# Nanobody design against a bacterial DUF4258 domain-containing protein

The starting design is a 122-residue nanobody (VHH) that sits on a largely helical surface of its target, a bacterial DUF4258 domain-containing protein. All structures and outcomes here come from computation, and none from experiment.

Target sequence: MADIIFTQHALQRMSQRGFHRTDVFLALAIGKKIYAEGTLFVFLGKRCLTGFGNLAERLEGLTLVMEPKTNTLLTVYRNRRRPENIRHKERRFRRFTMKYKLLN

Starting nanobody: QVQLQESGGGSVQPGGSLTLSCAASGYTSGIRFEGWFRQAPGKENEGVAAILTNKGSTTYADSVKGRFTISRDNAKDTVYLRMNSLKPEDTAIYYCASVKRRGGGGRFDAYWGQGTQVTVSS

Predicted structure:
Amino acid sequence: MADIIFTQHALQRMSQRGFHRTDVFLALAIGKKIYAEGTLFVFLGKRCLTGFGNLAERLEGLTLVMEPKTNTLLTVYRNRRRPENIRHKERRFRRFTMKYKLLN
Amino acid sequence: QVQLQESGGGSVQPGGSLTLSCAASGYTSGIRFEGWFRQAPGKENEGVAAILTNKGSTTYADSVKGRFTISRDNAKDTVYLRMNSLKPEDTAIYYCASVKRRGGGGRFDAYWGQGTQVTVSS
Repeated sequence: MADIIFTQHALQRMSQRGFHRTDVFLALAIGKKIYAEGTLFVFLGKRCLTGFGNLAERLEGLTLVMEPKTNTLLTVYRNRRRPENIRHKERRFRRFTMKYKLLN
Repeated sequence: QVQLQESGGGSVQPGGSLTLSCAASGYTSGIRFEGWFRQAPGKENEGVAAILTNKGSTTYADSVKGRFTISRDNAKDTVYLRMNSLKPEDTAIYYCASVKRRGGGGRFDAYWGQGTQVTVSS
């Protein structure tokens, strides 16, 4: 299995949001996986965090945006809402990415 | 149930080395995540290193990368943390954690060891 590649953008977002590399691994191990048009979203909800004590508050809602073919973490964010909202955010993420590519 | 027993802690001088062990016993099939966490007095719990048990992938906190190595002995169900070039800021209680699949249904249980003290002082 290839190692997880952390993009510089993902590392910056993790630092800004207080997420550690070990948190990403925990999410990969137990989070809910949602595939949307070639992108993998991994959602770490409160129900998966039973027995984690104080760490549950820091970890709740951690959402990974992954490129699964390359095992790459593209970004992270916190979603304290239900995982069905992830598909709606995926469309907004695509529009943002397209706009960014056109400007650069 | 899974029970975790840490060992290998102690006192060392700066620059020294220690190896921590976390032996798992009980129903250990289905473990998906194993990790080391540490807590110093007055500080928040910090994830130090982790391994995805089925995949073997590892990760480390930036503060320990290049100095610490996590590994697993599958025959003994034991996870190790080899700590080299120890610094006073590594002083903490170190806890191992394992996360195991709870049967079907996509639920998981977390198990924690009791902790082992690591002290690095001049």

Numbering is sequential along each chain, with no antibody scheme, and residues belong to the nanobody unless marked as the target's. F33 of CDR1 and A50, L52, S57 and T59 of CDR2 gather around target F25. In CDR3, V99 and A110 lie against target F52, and F108 against target I30. Framework D62 forms a salt bridge with target R21, which also has the like-charged K65 nearby. Each mutant is built on and compared with the parent, the best design up to that point.

1. A50H+S57D ranks far worse. In the parent, A50 fits against target T22 and F25, and S57 also touches that ring. The mutant cannot be placed reliably, so its contacts are unknown. A bulky histidine or a charge beside the ring may be to blame, but the two swaps cannot be separated.

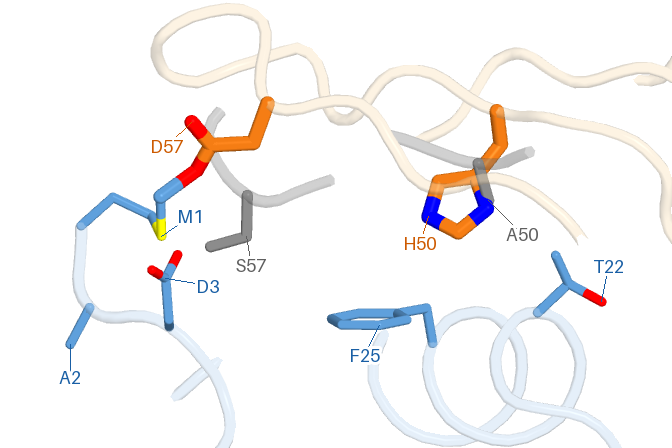
A50H+S57D near target T22 and F25, with old side chains gray, new ones orange and target residues blue. In every panel, a dashed line is a polar contact in that particular model; the text follows the consensus of the predictions, so the two can differ.

2. V99Y is inferior by the score. Tyrosine keeps valine's contact with target F52 and also reaches target L26, while F33 gains target A29 and K55 loses target M1. A large ring with a polar tip probably suits this hydrophobic spot less well than compact valine.

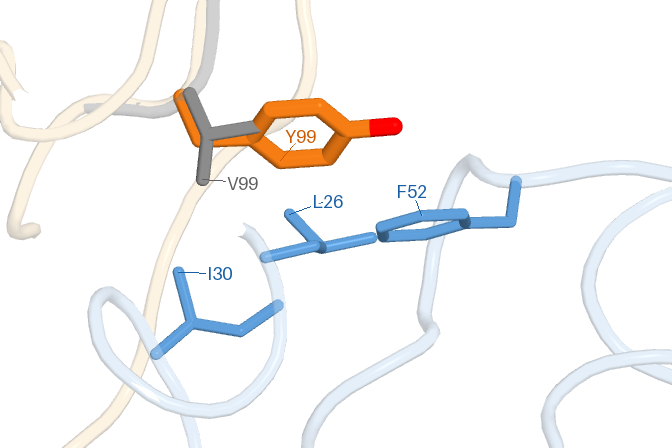
V99Y beside target L26, I30 and F52.

3. R32V+F108N outperforms the parent in silico and replaces it. R32 only grazes target A29, whereas valine rests against it. N108 keeps the contact with target I30 and adds a hydrogen bond to the backbone of target C48, and R107 now meets target T50. The closer nonpolar fit and the new bond could both help, though neither swap is tested alone.

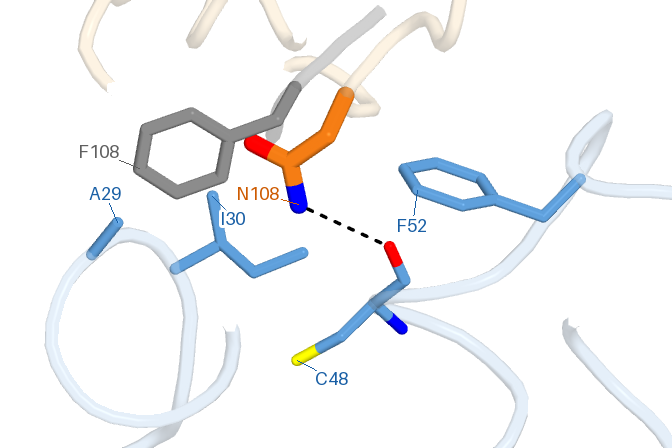
F108N among target A29, I30, C48 and F52.

4. I51T+N108T ranks about level, and the parent stays. Position 51 goes from no lasting contact to a faint one with target F25. T108, like asparagine, touches target I30 and bonds to the backbone of target C48, although R107 leaves target T50. Either small polar side chain seems able to serve at 108.

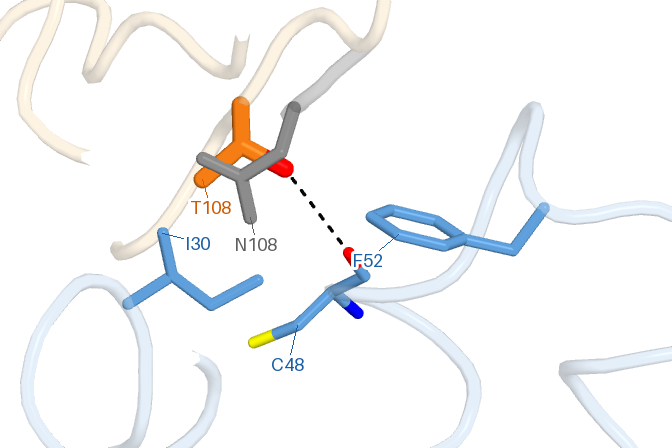
N108T with target I30, C48 and F52.

5. K55T leaves the modelled interaction essentially unchanged and is not kept. Lysine and threonine both just brush target M1. Elsewhere, S57 gains a hydrogen bond to the backbone of target A2, and R107 loses target T50.

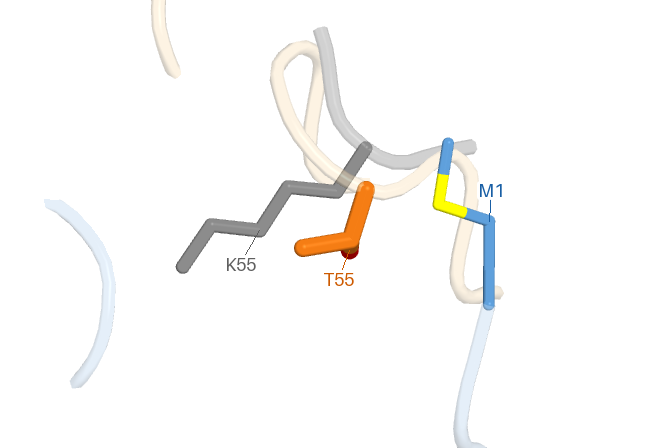
K55T next to target M1.

6. D109E is computed to be favorable and is carried forward. Aspartate has no consistent partner on the target, while glutamate, one methylene longer with the same charge, just reaches target F52. Framework W112 loses its contact with target L55. These small shifts do not explain the gain.

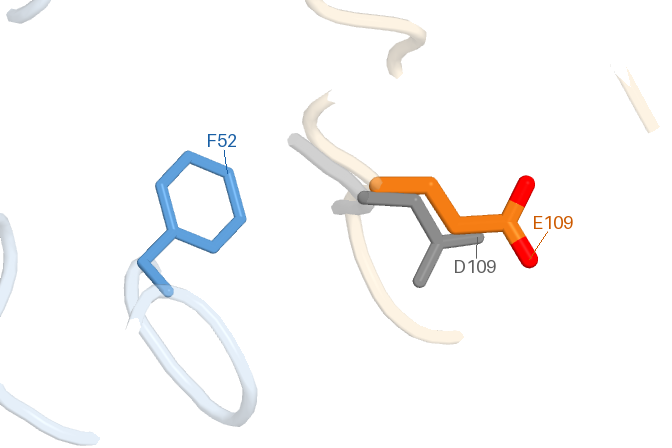
D109E and target F52.

7. With L52F+R101I, the modelled interaction gets much weaker. Phenylalanine keeps leucine's contacts with target F25 and A29 and adds target L28. Isoleucine stays against target I30 and removes a positive charge near target K33, but gives up arginine's hydrogen bond to the backbone of target A29. Several contacts appear elsewhere, yet V99 loses target L26 and N108 loses target F52. The missing bond or crowding by the new ring may unsettle the fit.

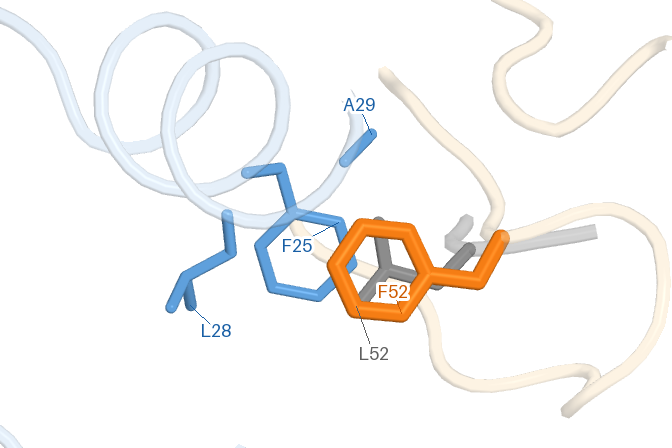
L52F facing target F25, L28 and A29.

8. K55L is on a par with the parent by the score and is set aside. In this parent lysine lies against target M1, which leucine only skims, so that contact appears to matter little.

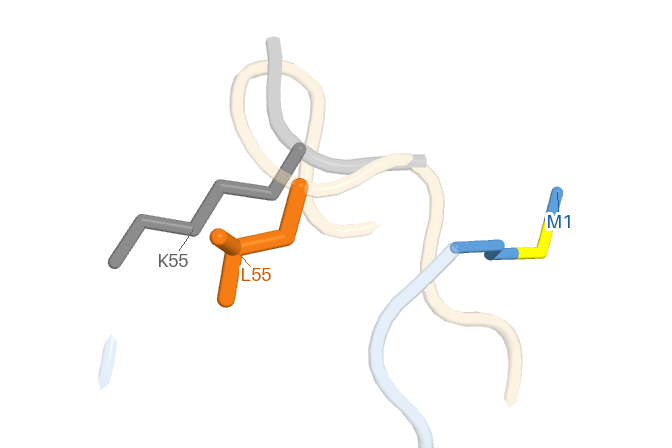
K55L alongside target M1.

9. K55T+G105L+A110L is superior by the score and becomes the parent. T55 touches target M1 more lightly than lysine does, position 105 has no steady contact before or after, and R101 slips off target I30. L110 meets target F52, as alanine does. Leucine may cover that ring more fully, and K55T alone is neutral in mutant 5, but no mutant isolates A110L from G105L.

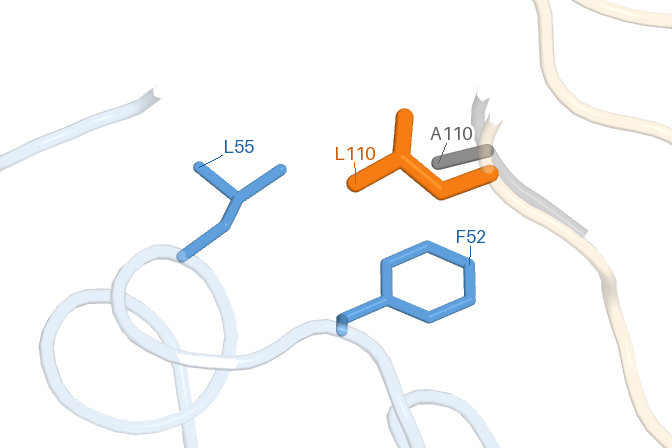
A110L near target F52 and L55.

10. F33Y+T55V is computed to be roughly neutral and is not adopted. Tyrosine retains the contacts with target F25 and L26, adds target A29 and forms a hydrogen bond to the backbone of target T22. Valine sits more closely on target M1 than threonine. The new bond may only repay the cost of taking a hydroxyl out of water.

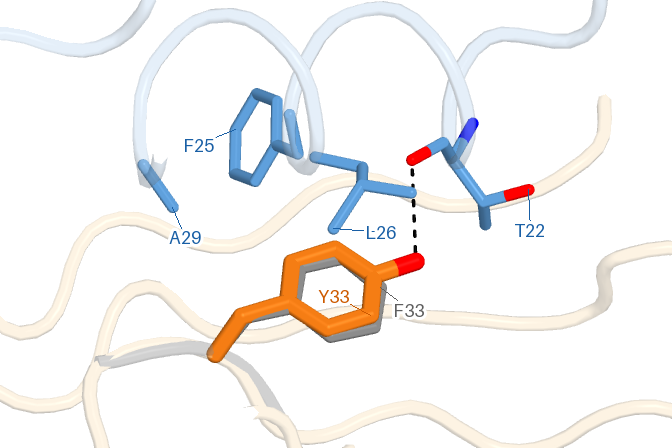
F33Y among target T22, F25, L26 and A29.

11. V32Y+L110Y underperforms by a wide margin in silico. The parent sets V32 on target A29 and L110 on target F52, but the mutant yields no trustworthy arrangement of the complex. One or both tyrosines may be too large for sites that accept aliphatic side chains.

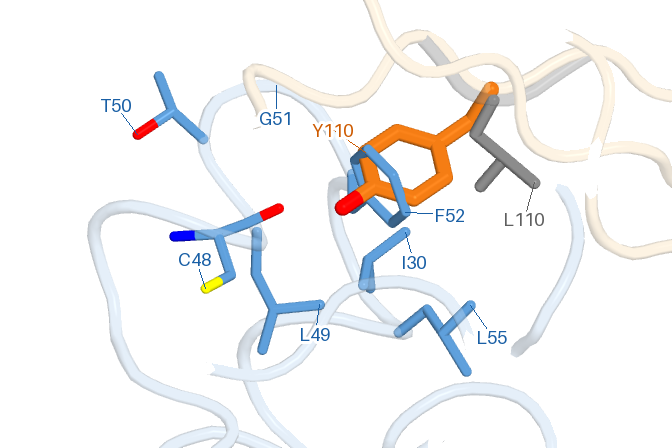
L110Y, laid onto the parent's pose, with target I30, C48, F52 and L55.

12. S57N makes no real difference to the ranking, so serine stays. Both residues touch target F25 and bond to the backbone of target A2, which suggests that these small, uncharged polar groups do the same job.

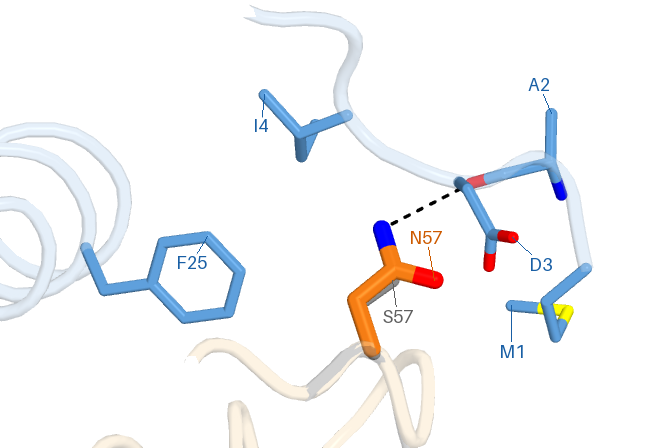
S57N beside target A2, D3 and F25.

13. S57M+V99F+R107Y is far inferior by the score. Methionine spreads over target A2, D3, I4 and F25 but lacks serine's backbone hydrogen bond. F99 adds target L55 to valine's contacts with target L26, I30 and F52. Y107 loses arginine's hold on target T50, and N108 comes off target F52. Any of the swaps could contribute, and a penalty for a ring at 99 would agree with mutant 2.

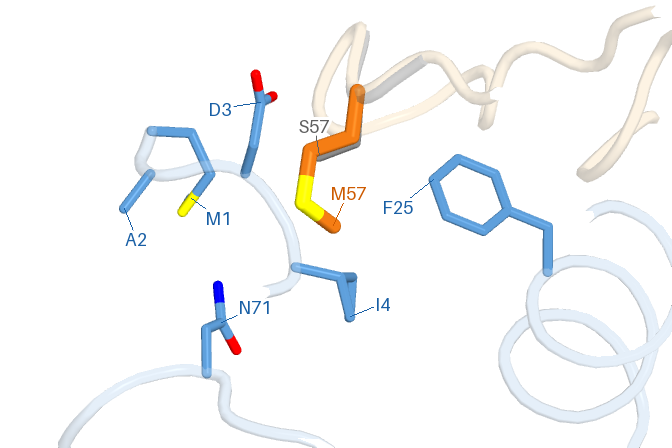
S57M with target A2, D3, I4 and F25.

14. L52Y+L110F is computed to be strongly unfavorable. Each ring keeps the contacts of the leucine it replaces and reaches further: Y52 adds target A29 to target F25 and L28, and F110 adds target L55 to target F52. Framework E46 also meets target H20. The contacts alone do not account for the drop, but together with mutants 7 and 11 it suggests that aromatic bulk fits poorly at one or both positions.

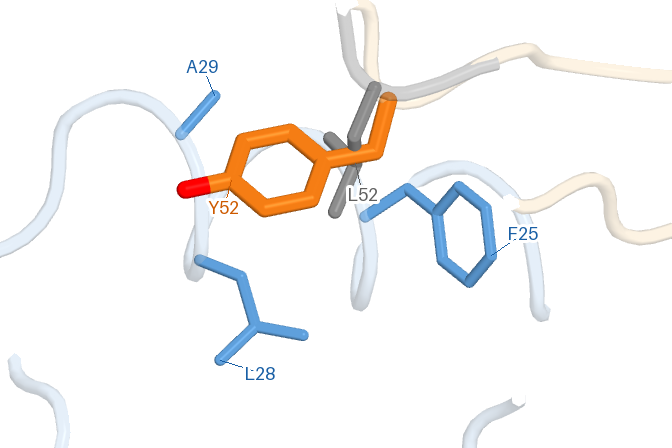
L52Y near target F25, L28 and A29.

15. L52E+L110I ranks worse. Glutamate stays on target F25 but loses target L28, isoleucine keeps leucine's contact with target F52, and S57 gains a hydrogen bond to target D3. A charge on a hydrophobic patch is a plausible cost, though isoleucine's different branching could also matter.

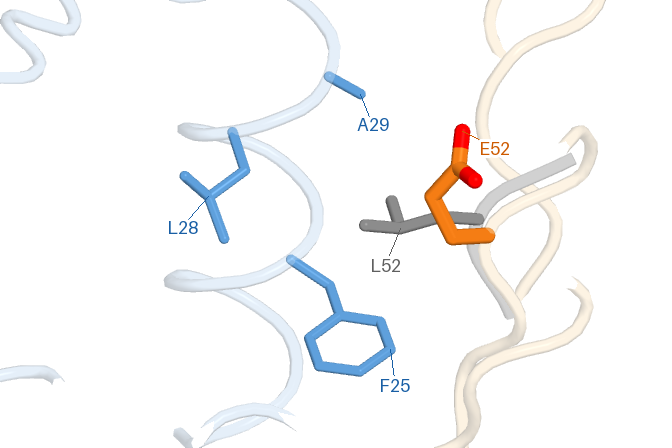
L52E beside target F25, L28 and A29.

16. With T55I, the modelled interaction holds about steady, and the parent is retained. Threonine grazes target M1, and isoleucine grazes target M1 and A2. As with the other swaps here, the position seems too peripheral to matter much.

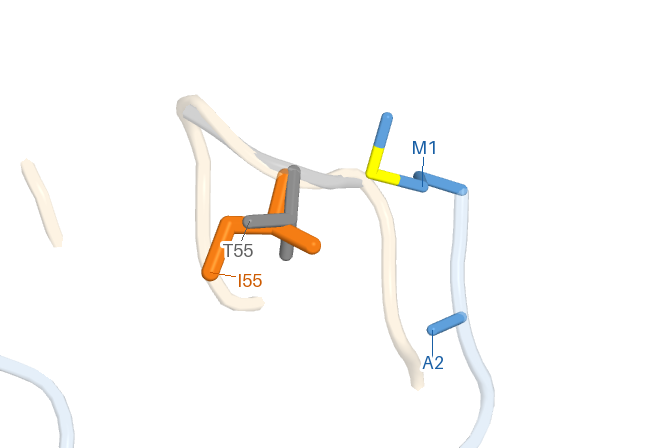
T55I next to target M1 and A2.

The best design overall is mutant 9, which carries R32V+K55T+G105L+F108N+D109E+A110L. It ranks far better than the starting design, and its interface is predicted with confidence.

Final nanobody: QVQLQESGGGSVQPGGSLTLSCAASGYTSGIVFEGWFRQAPGKENEGVAAILTNTGSTTYADSVKGRFTISRDNAKDTVYLRMNSLKPEDTAIYYCASVKRRGGLGRNELYWGQGTQVTVSS

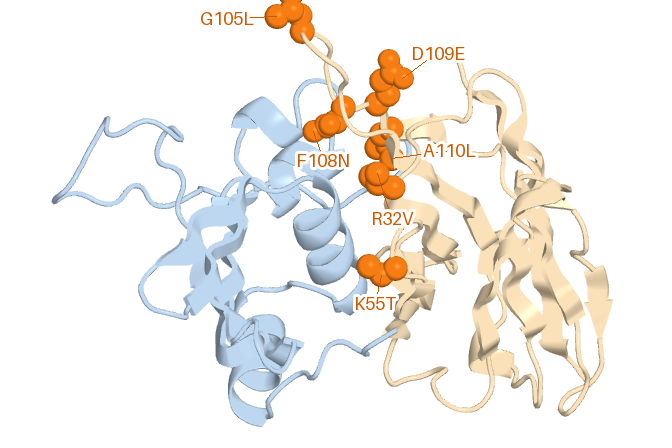
The whole final complex, with the target pale blue, the nanobody pale orange and side chains that differ from the start as orange spheres.

On this target, the predictions favor a binder that covers two neighboring hydrophobic patches without crowding them. Around target F25, that means an aromatic residue at 33, alanine at 50, leucine at 52 and threonine at 59, with V32 on nearby target A29. Around target I30 and F52, it means aliphatic side chains, namely valine at 99 and leucine at 110.

The favored designs also form hydrogen bonds to the target's backbone: serine or asparagine at 57 to target A2, R101 to target A29, and asparagine or threonine at 108 to target C48. The salt bridge from D62 to target R21 persists, though no mutant tests it. Glutamate is preferred to aspartate at 109 for unclear reasons, and position 55 tolerates every residue tried.

The predictions disfavor mutants with aromatic rings at 32, 52, 99 or 110, histidine at 50, an acid at 52 or 57, or swaps that give up the backbone bonds. Of these, only V99Y is tested alone, so the rest are inferences from combinations. Enlarging a side chain to touch more of the target is not in itself a route to stronger predicted binding.